Variants of a minibinder against Veg protein

The target was Veg protein, with the sequence: MVDKLHLQQLKKDIEALKGEKVLIRANKGRKKMIEVEGILENTYSNIFVVKFPIDRECKQYRCVTYTYSDLITNTVEIILCKTNTKVSVM

The starting binder was: SEREKREARREARRLFREAEDYVREMERRYRRRQGDGNRPPMRAFRGQGRFVREAYEDYLRDIDEGDYSPEDFDFEMRRLMRIALRIAARQ

Folding the sequences together gives this model.
């Protein structure tokens, strides 16, 4: 179980990624994994929002909301594209 | 078996309806709430109902194909419901 200090550090790490291109890996059950590149649009108290292009010219986006709990449970992984660095969940 | 598939579809529809109603209720609460400055915009909420429906439709296809997990579907639907709640939560 992640304690309060680890959650606070995770939030700080994710907040530092606002505006960055990230790779989202999501477990959809039965080991179905998706990988999609998007931009970390903004962060809030319990959630963060990533926007993903829905067209090749990146003129239209859809927003997807995730929770920090999703990262803690490893249901969702977030990777900073420019360094290929996974945000740690401790 | 076909009996197990029928039961799985019935249970899935029941959970889907519950999740749909829940997301709709959270959306209503969100629209009525006064918030302070740093709250998620309505666009962060938009699409939760669509995701619930997409997850349900995907699961029905998995059932038809005979490769499905009721436990994974339950987890995903409840996760989507929790997201809706957290978007709607004040402060």
């Amino acid at each position: 179980m992640v304690d309060k200090l680890h959650l606070q550090q995770l939030k700080k790490d994710i907040e530092a990624l606002k505006g960055e291109k990230v790779l989202i890996r999501a477990n959809k059950g039965r080991k179905k994994m998706i990988e999609v590149e998007g931009i970390l649009e903004n962060t809030y108290s319990n959630i963060f929002v990533v926007k993903f292009p829905i067209d090749r010219e990146c003129k239209q986006y859809r927003c997807v909301t995730y929770t920090y709990s999703d990262l803690i449970t490893n249901t969702v992984e977030i990777i900073l594209c420019k360094t290929n660095t996974k945000v740690s969940v401790m | 078996s076909e009996r197990e598939k029928r039961e799985a579809r019935r249970e899935a529809r029941r959970l889907f309806r519950e999740a749909e109603d829940y997301v709709r209720e959270m959306e209503r609460r969100y629209r009525r709430r006064q918030g302070d400055g740093n709250r998620p915009p309505m666009r962060a909420f938009r699409g939760q109902g669509r995701f619930v429906r997409e997850a349900y439709e995907d699961y029905l296809r998995d059932i038809d194909e005979g490769d499905y997990s009721p436990e994974d579907f339950d987890f995903e639907m409840r996760r989507l419901m929790r997201i809706a709640l957290r978007i709607a939560a004040r402060q």

All structures and outcomes here come from computed predictions, not from measurements.

Step 1 made the mutation A44->I in the binder's second helix, and predicted affinity was much lower. Alanine had only grazed target T65, and with isoleucine the binder could not be placed reliably on the target. There may have been too little room for a branched side chain. The starting design remained the running best.

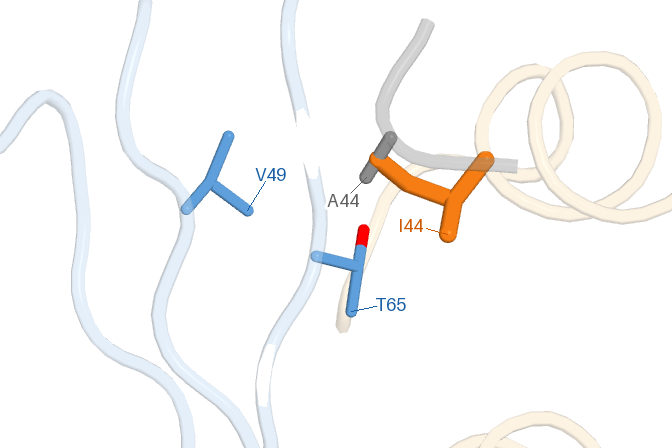
A44->I beside target V49 and T65, with the old side chain in gray, the new one in orange and target residues in blue. Throughout, dashed lines are the polar contacts of just the one model drawn; the discussion ignores those that don't recur across predictions.

Step 2 tried I87->V in the third helix and left predicted affinity about the same. Valine rested against target T65 as isoleucine had, while binder R86 picked up a contact with target I47. Either branched hydrophobic residue seemed adequate, and I87 stayed.

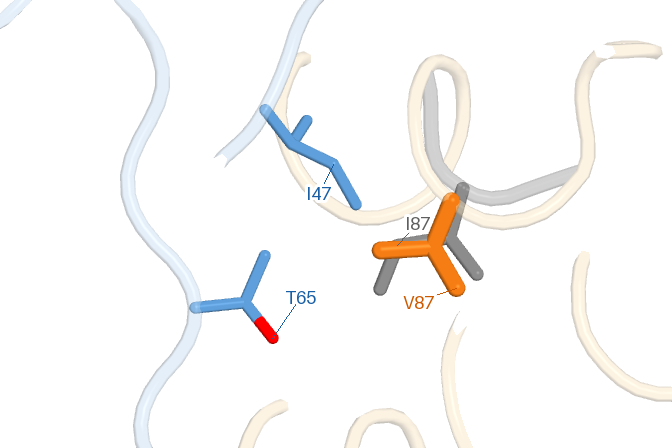
I87->V with target I47 and T65.

In step 3, S69->Q in the loop before the third helix made no real difference to predicted affinity. Serine had lain against target R30, whereas the longer glutamine only brushed it. That contact probably contributed little, and the mutation was not kept.

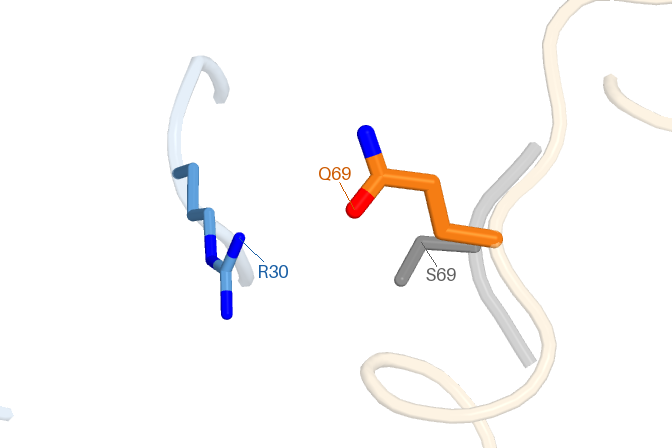
S69->Q next to target R30.

Step 4 introduced R90->E in the binder's C-terminal loop, and predicted affinity was higher. Arginine had found no lasting partner. Glutamate hydrogen-bonded to the backbone of target S45 and N46 and settled against S45 and I47. A carboxylate can accept hydrogen bonds from backbone amides, which an arginine side chain cannot, and this likely suited the target loop. The variant became the running best.

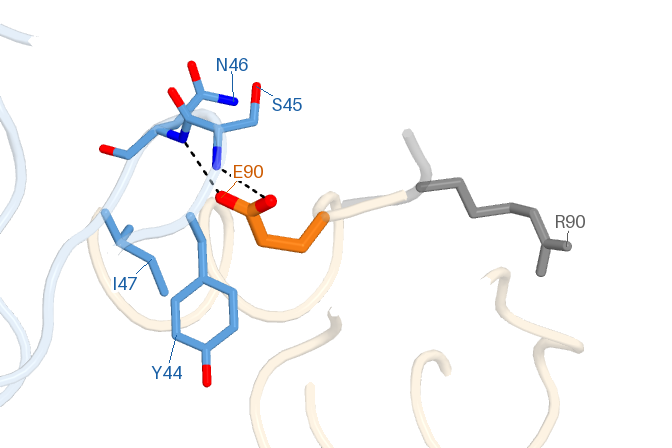
R90->E with target Y44, S45, N46 and I47, the old binder superimposed on the new pose.

Step 5 combined P41->V in the second helix with the loop mutation S69->D. Predicted affinity was far lower. Proline had lightly touched target Y44 and serine had leaned on target R30, but the variant gave no dependable bound arrangement. Its contacts therefore could not show which mutation was responsible, and both were dropped.

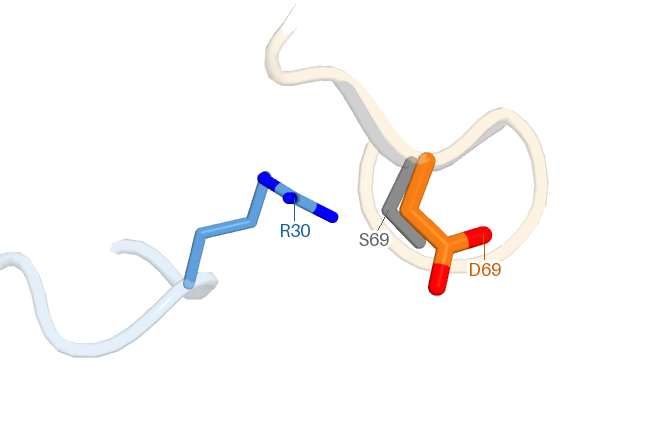
S69->D near target R30, with the variant overlaid on the earlier design's pose.

With I83->V in the third helix, step 6 left predicted affinity essentially unchanged. Isoleucine had sat against target T65, and valine contacted both T65 and T67. These strand threonines apparently tolerated a smaller branched neighbor. The running best kept I83.

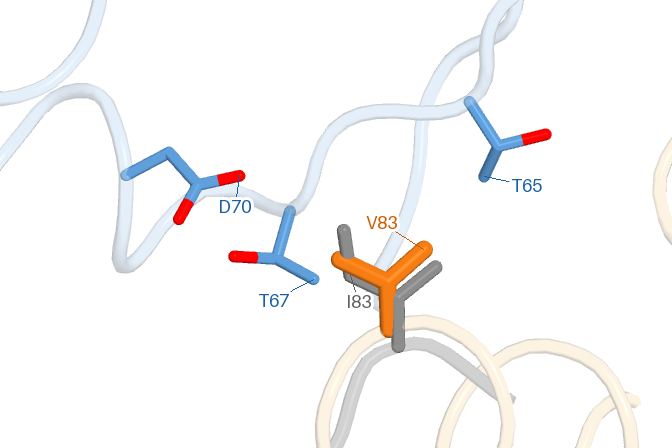
I83->V with target T65, T67 and D70.

Step 7 reversed a charge in the second helix with R39->E, and predicted affinity came out much lower. Arginine had made only glancing contact with target Y44, and the glutamate variant had no reliable placement. So faint a contact did not explain so large a loss. R39 was retained.

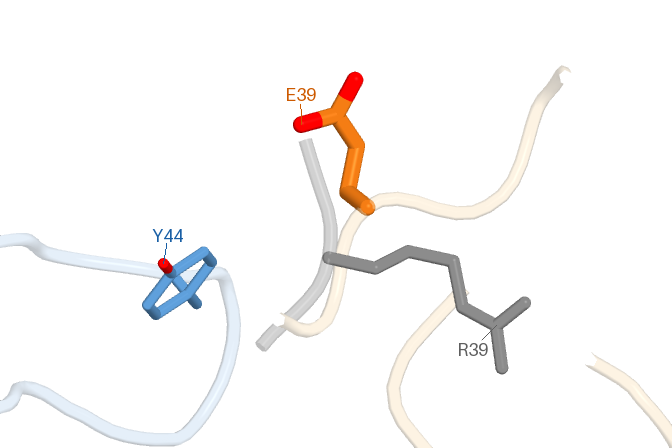
R39->E beside target Y44.

Step 8, E54->Q in the second helix, lowered predicted affinity. Glutamate had formed a salt bridge with target R62, while glutamine held no steady contact. Because the two side chains are similar in size, the missing negative charge was the likely cause. The running best did not change.

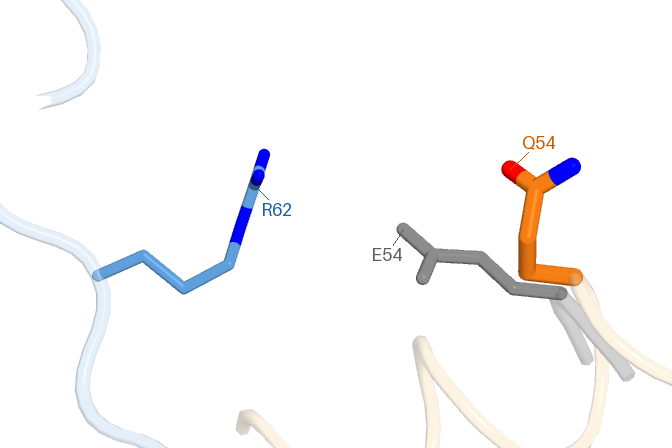
E54->Q opposite target R62.

Step 9 paired P40->D in the second helix with S69->D in the loop, giving far lower predicted affinity. Proline had nestled against target Y44 and I47, and serine against target R30; afterwards no trustworthy complex emerged. Aspartate would plausibly sit poorly on that aromatic and aliphatic patch, but S69->D was also present in step 5 and could have contributed both times. Neither mutation was kept.

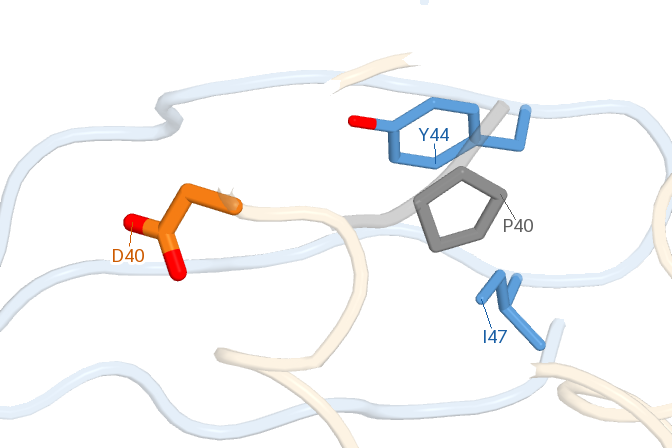
P40->D with target Y44 and I47, the variant overlaid on the earlier design's pose.

Step 10 shortened a third-helix side chain with R86->A and gave higher predicted affinity. Both residues only skimmed target N46, I47 and T67. Elsewhere, binder R79 gained packing against target T75, and binder E54 lost its salt bridge to target R62. These contacts did not clearly explain the gain, though removing bulk may have let the helix sit more comfortably. A86 joined E90 in the running best.

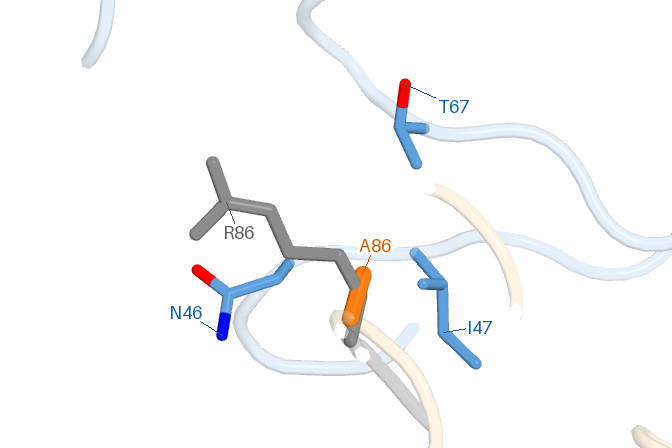
R86->A with target N46, I47 and T67.

Step 11 changed two second-helix positions, P40->Q and R50->N, and predicted affinity was much lower. Glutamine kept proline's contact with target Y44 but not with I47. Asparagine removed a positive charge near target R62 but found no partner. Binder F51 and E54 regained contact with R62, while the salt bridge from binder R43 to target E41, the backbone hydrogen bond from binder A44 to target T65 and the packing of binder R79 on target T75 disappeared. The loss could not be assigned to either mutation, and both were set aside.

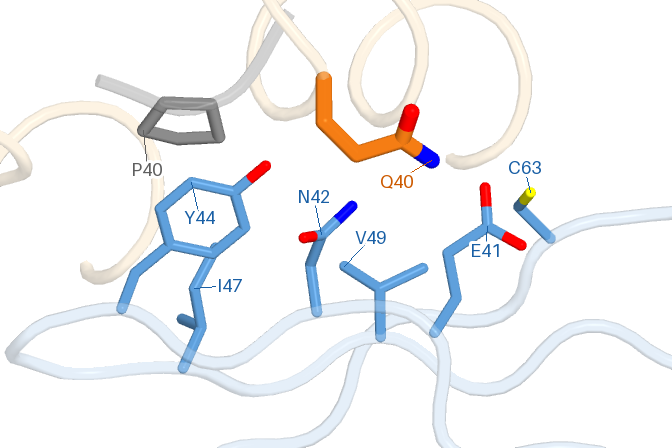
P40->Q among target E41, N42, Y44, I47, V49 and C63.

In step 12, P41->M in the second helix produced higher predicted affinity. Where proline had scarcely reached target Y44, methionine lay across both Y44 and I47, taking over that patch from binder P40. Its long, flexible, nonpolar side chain probably fitted the surface well. Binder F51 and E54 engaged target R62 again and binder E90 added a hydrogen bond to target N46, although binder R43 lost its salt bridge to target E41. M41 was carried forward.

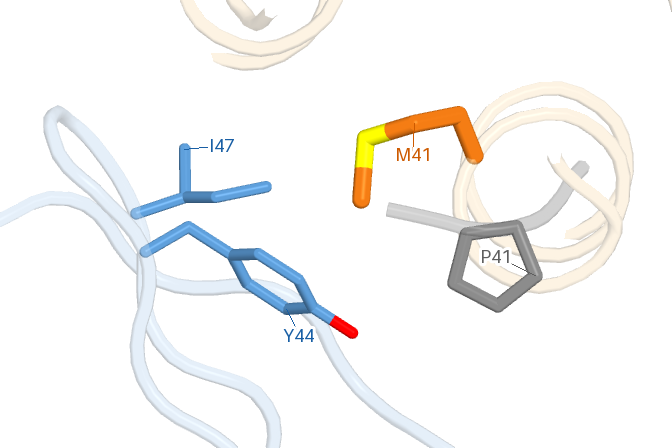
P41->M with target Y44 and I47.

Step 13 made M41->V at the same position, and predicted affinity was far lower. Valine kept none of methionine's packing on target Y44 and I47, and the added hydrogen bond from binder E90 to target N46 vanished. Hydrophobicity alone seemed insufficient, since valine, like proline, was probably too short to cover the patch. Methionine stayed.

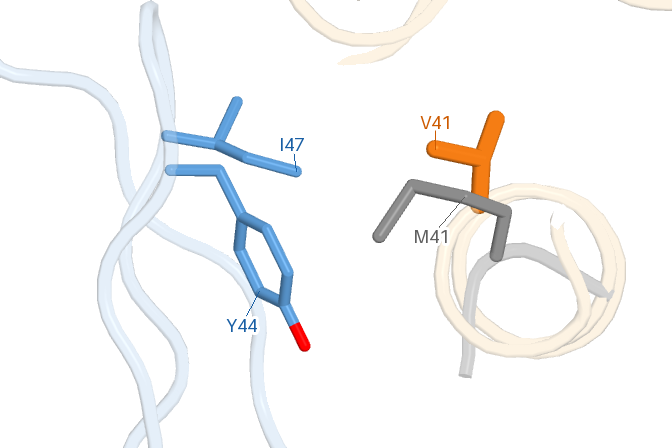
M41->V with target Y44 and I47.

Step 14 placed A86->L in the third helix, with much lower predicted affinity as the result. Leucine pressed against target N46 and T67, which alanine had hardly touched. However, binder M41 lost contact with target I47, and binder E90 lost hydrogen bonds to target N46 and the I47 backbone. Together with step 10, this suggested that bulk here interfered with more valuable neighboring contacts. A86 was retained.

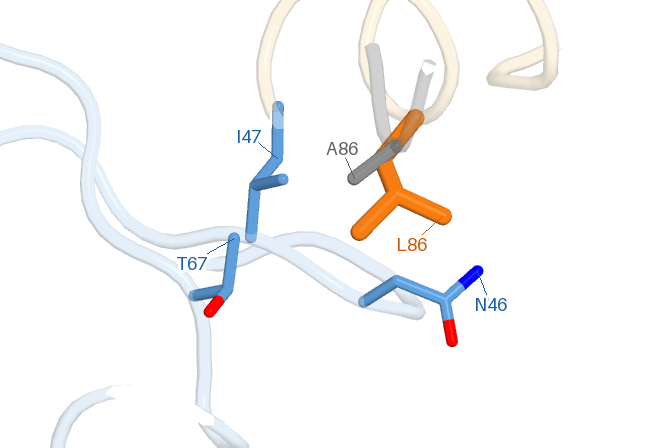
A86->L beside target N46, I47 and T67.

Step 15 combined F51->D in the second helix with I83->T in the third, and predicted affinity was higher. Phenylalanine had rested on target R62 and V64, whereas aspartate formed a salt bridge with R62. Threonine preserved isoleucine's contacts with target T65 and T67. Binder R50 also gained packing on target R62 and a hydrogen bond to the backbone of target C63. Charge pairing and a more polar neighbor for the threonines could each have helped, but neither mutation was tested alone. Both entered the running best.

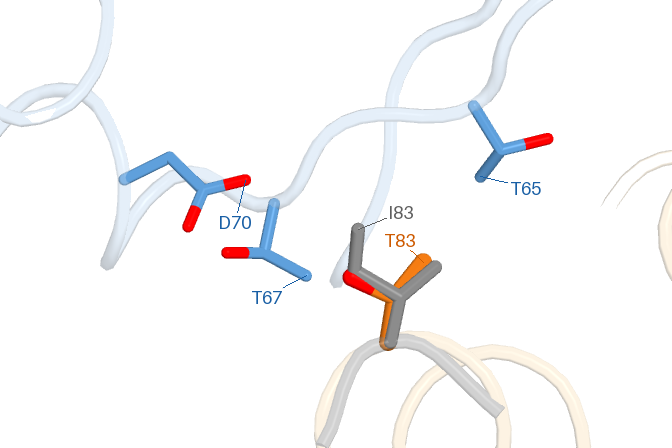
I83->T with target T65, T67 and D70.

Step 16 made R50->L and E54->D in the second helix, and predicted affinity held about level. Leucine still lay against target R62, with a backbone hydrogen bond to it in place of arginine's bond to target C63. Aspartate maintained the salt bridge to R62. Binder E76 gained a salt bridge with target K28, while binder M41, R79 and E90 lost contacts with target I47, T75 and N46, respectively. Gains and losses may have cancelled, and the pair was not adopted.

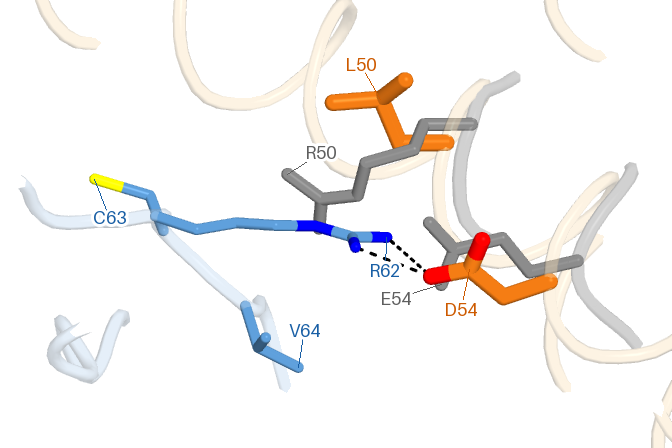
R50->L and E54->D along target R62, C63 and V64.

After E90->K in the C-terminal loop at step 17, predicted affinity was lower. Glutamate had packed against target Y44, S45 and I47 and hydrogen-bonded to N46 and the backbone from S45 to I47. Lysine merely brushed S45 and N46, and binder R79 also lost contact with target T75. As with the original arginine, a positive side chain seemed unable to supply the acceptors this loop favored. E90 stayed.

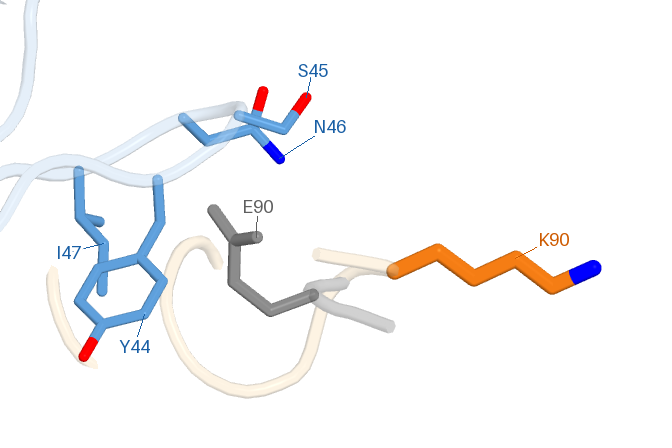
E90->K with target Y44, S45, N46 and I47.

Step 18 tried D72->A in the third helix, and predicted affinity was little changed. Aspartate had sat against target G29 and hydrogen-bonded to the backbone of target R30, while alanine only grazed G29. New salt bridges from binder D67 to target K31 and from binder E76 to target K28 may have compensated. D72 was kept.

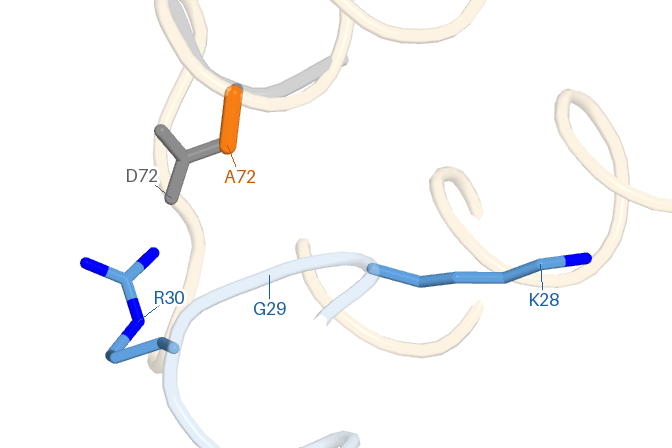
D72->A near target K28, G29 and R30.

The overall best was the step 15 design, carrying P41->M, F51->D, I83->T, R86->A and R90->E. Its predicted affinity was far higher than that of the start, and its interface was modelled with confidence. Its sequence was: SEREKREARREARRLFREAEDYVREMERRYRRRQGDGNRPMMRAFRGQGRDVREAYEDYLRDIDEGDYSPEDFDFEMRRLMRTALAIAAEQ

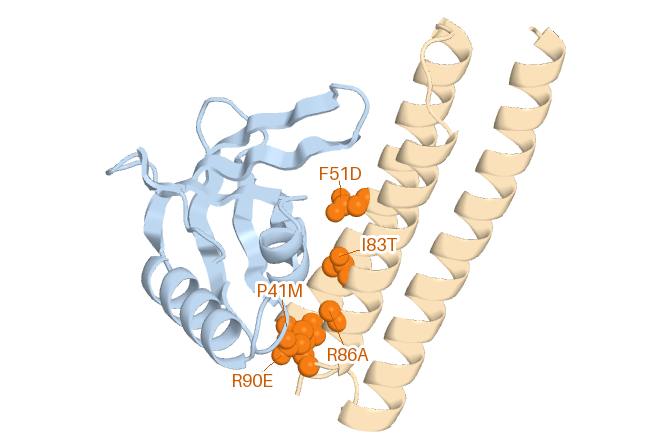
The whole final complex, with the target in pale blue, the binder in pale orange and side chains that differ from the start as orange spheres.

Overall, the predictions favored a binder that held the target stretch from Y44 to I47 in two ways: with a long nonpolar methionine at binder position 41 covering Y44 and I47, and with glutamate at binder position 90 hydrogen-bonding to the backbone. They preferred a small residue at binder position 86 nearby. Against target T65 and T67, branched side chains served, with isoleucine, valine or threonine accommodated at binder position 83 and isoleucine or valine at 87.

Opposite target R62, the predictions favored an acidic residue at binder position 54 and possibly at 51, where the evidence came only from a paired mutation. Binder D62, D67 and R79 completed the modelled interface through salt bridges to target K32, R30 and D70, respectively, though they were never varied. The predictions argued against bulk at binder positions 44 and 86, valine at 41, a positive charge at 90, glutamate at 39 and neutral glutamine at 54. Polar replacements for binder P40, asparagine at 50 and aspartate at 69 also warranted caution, although each appeared only in a pair.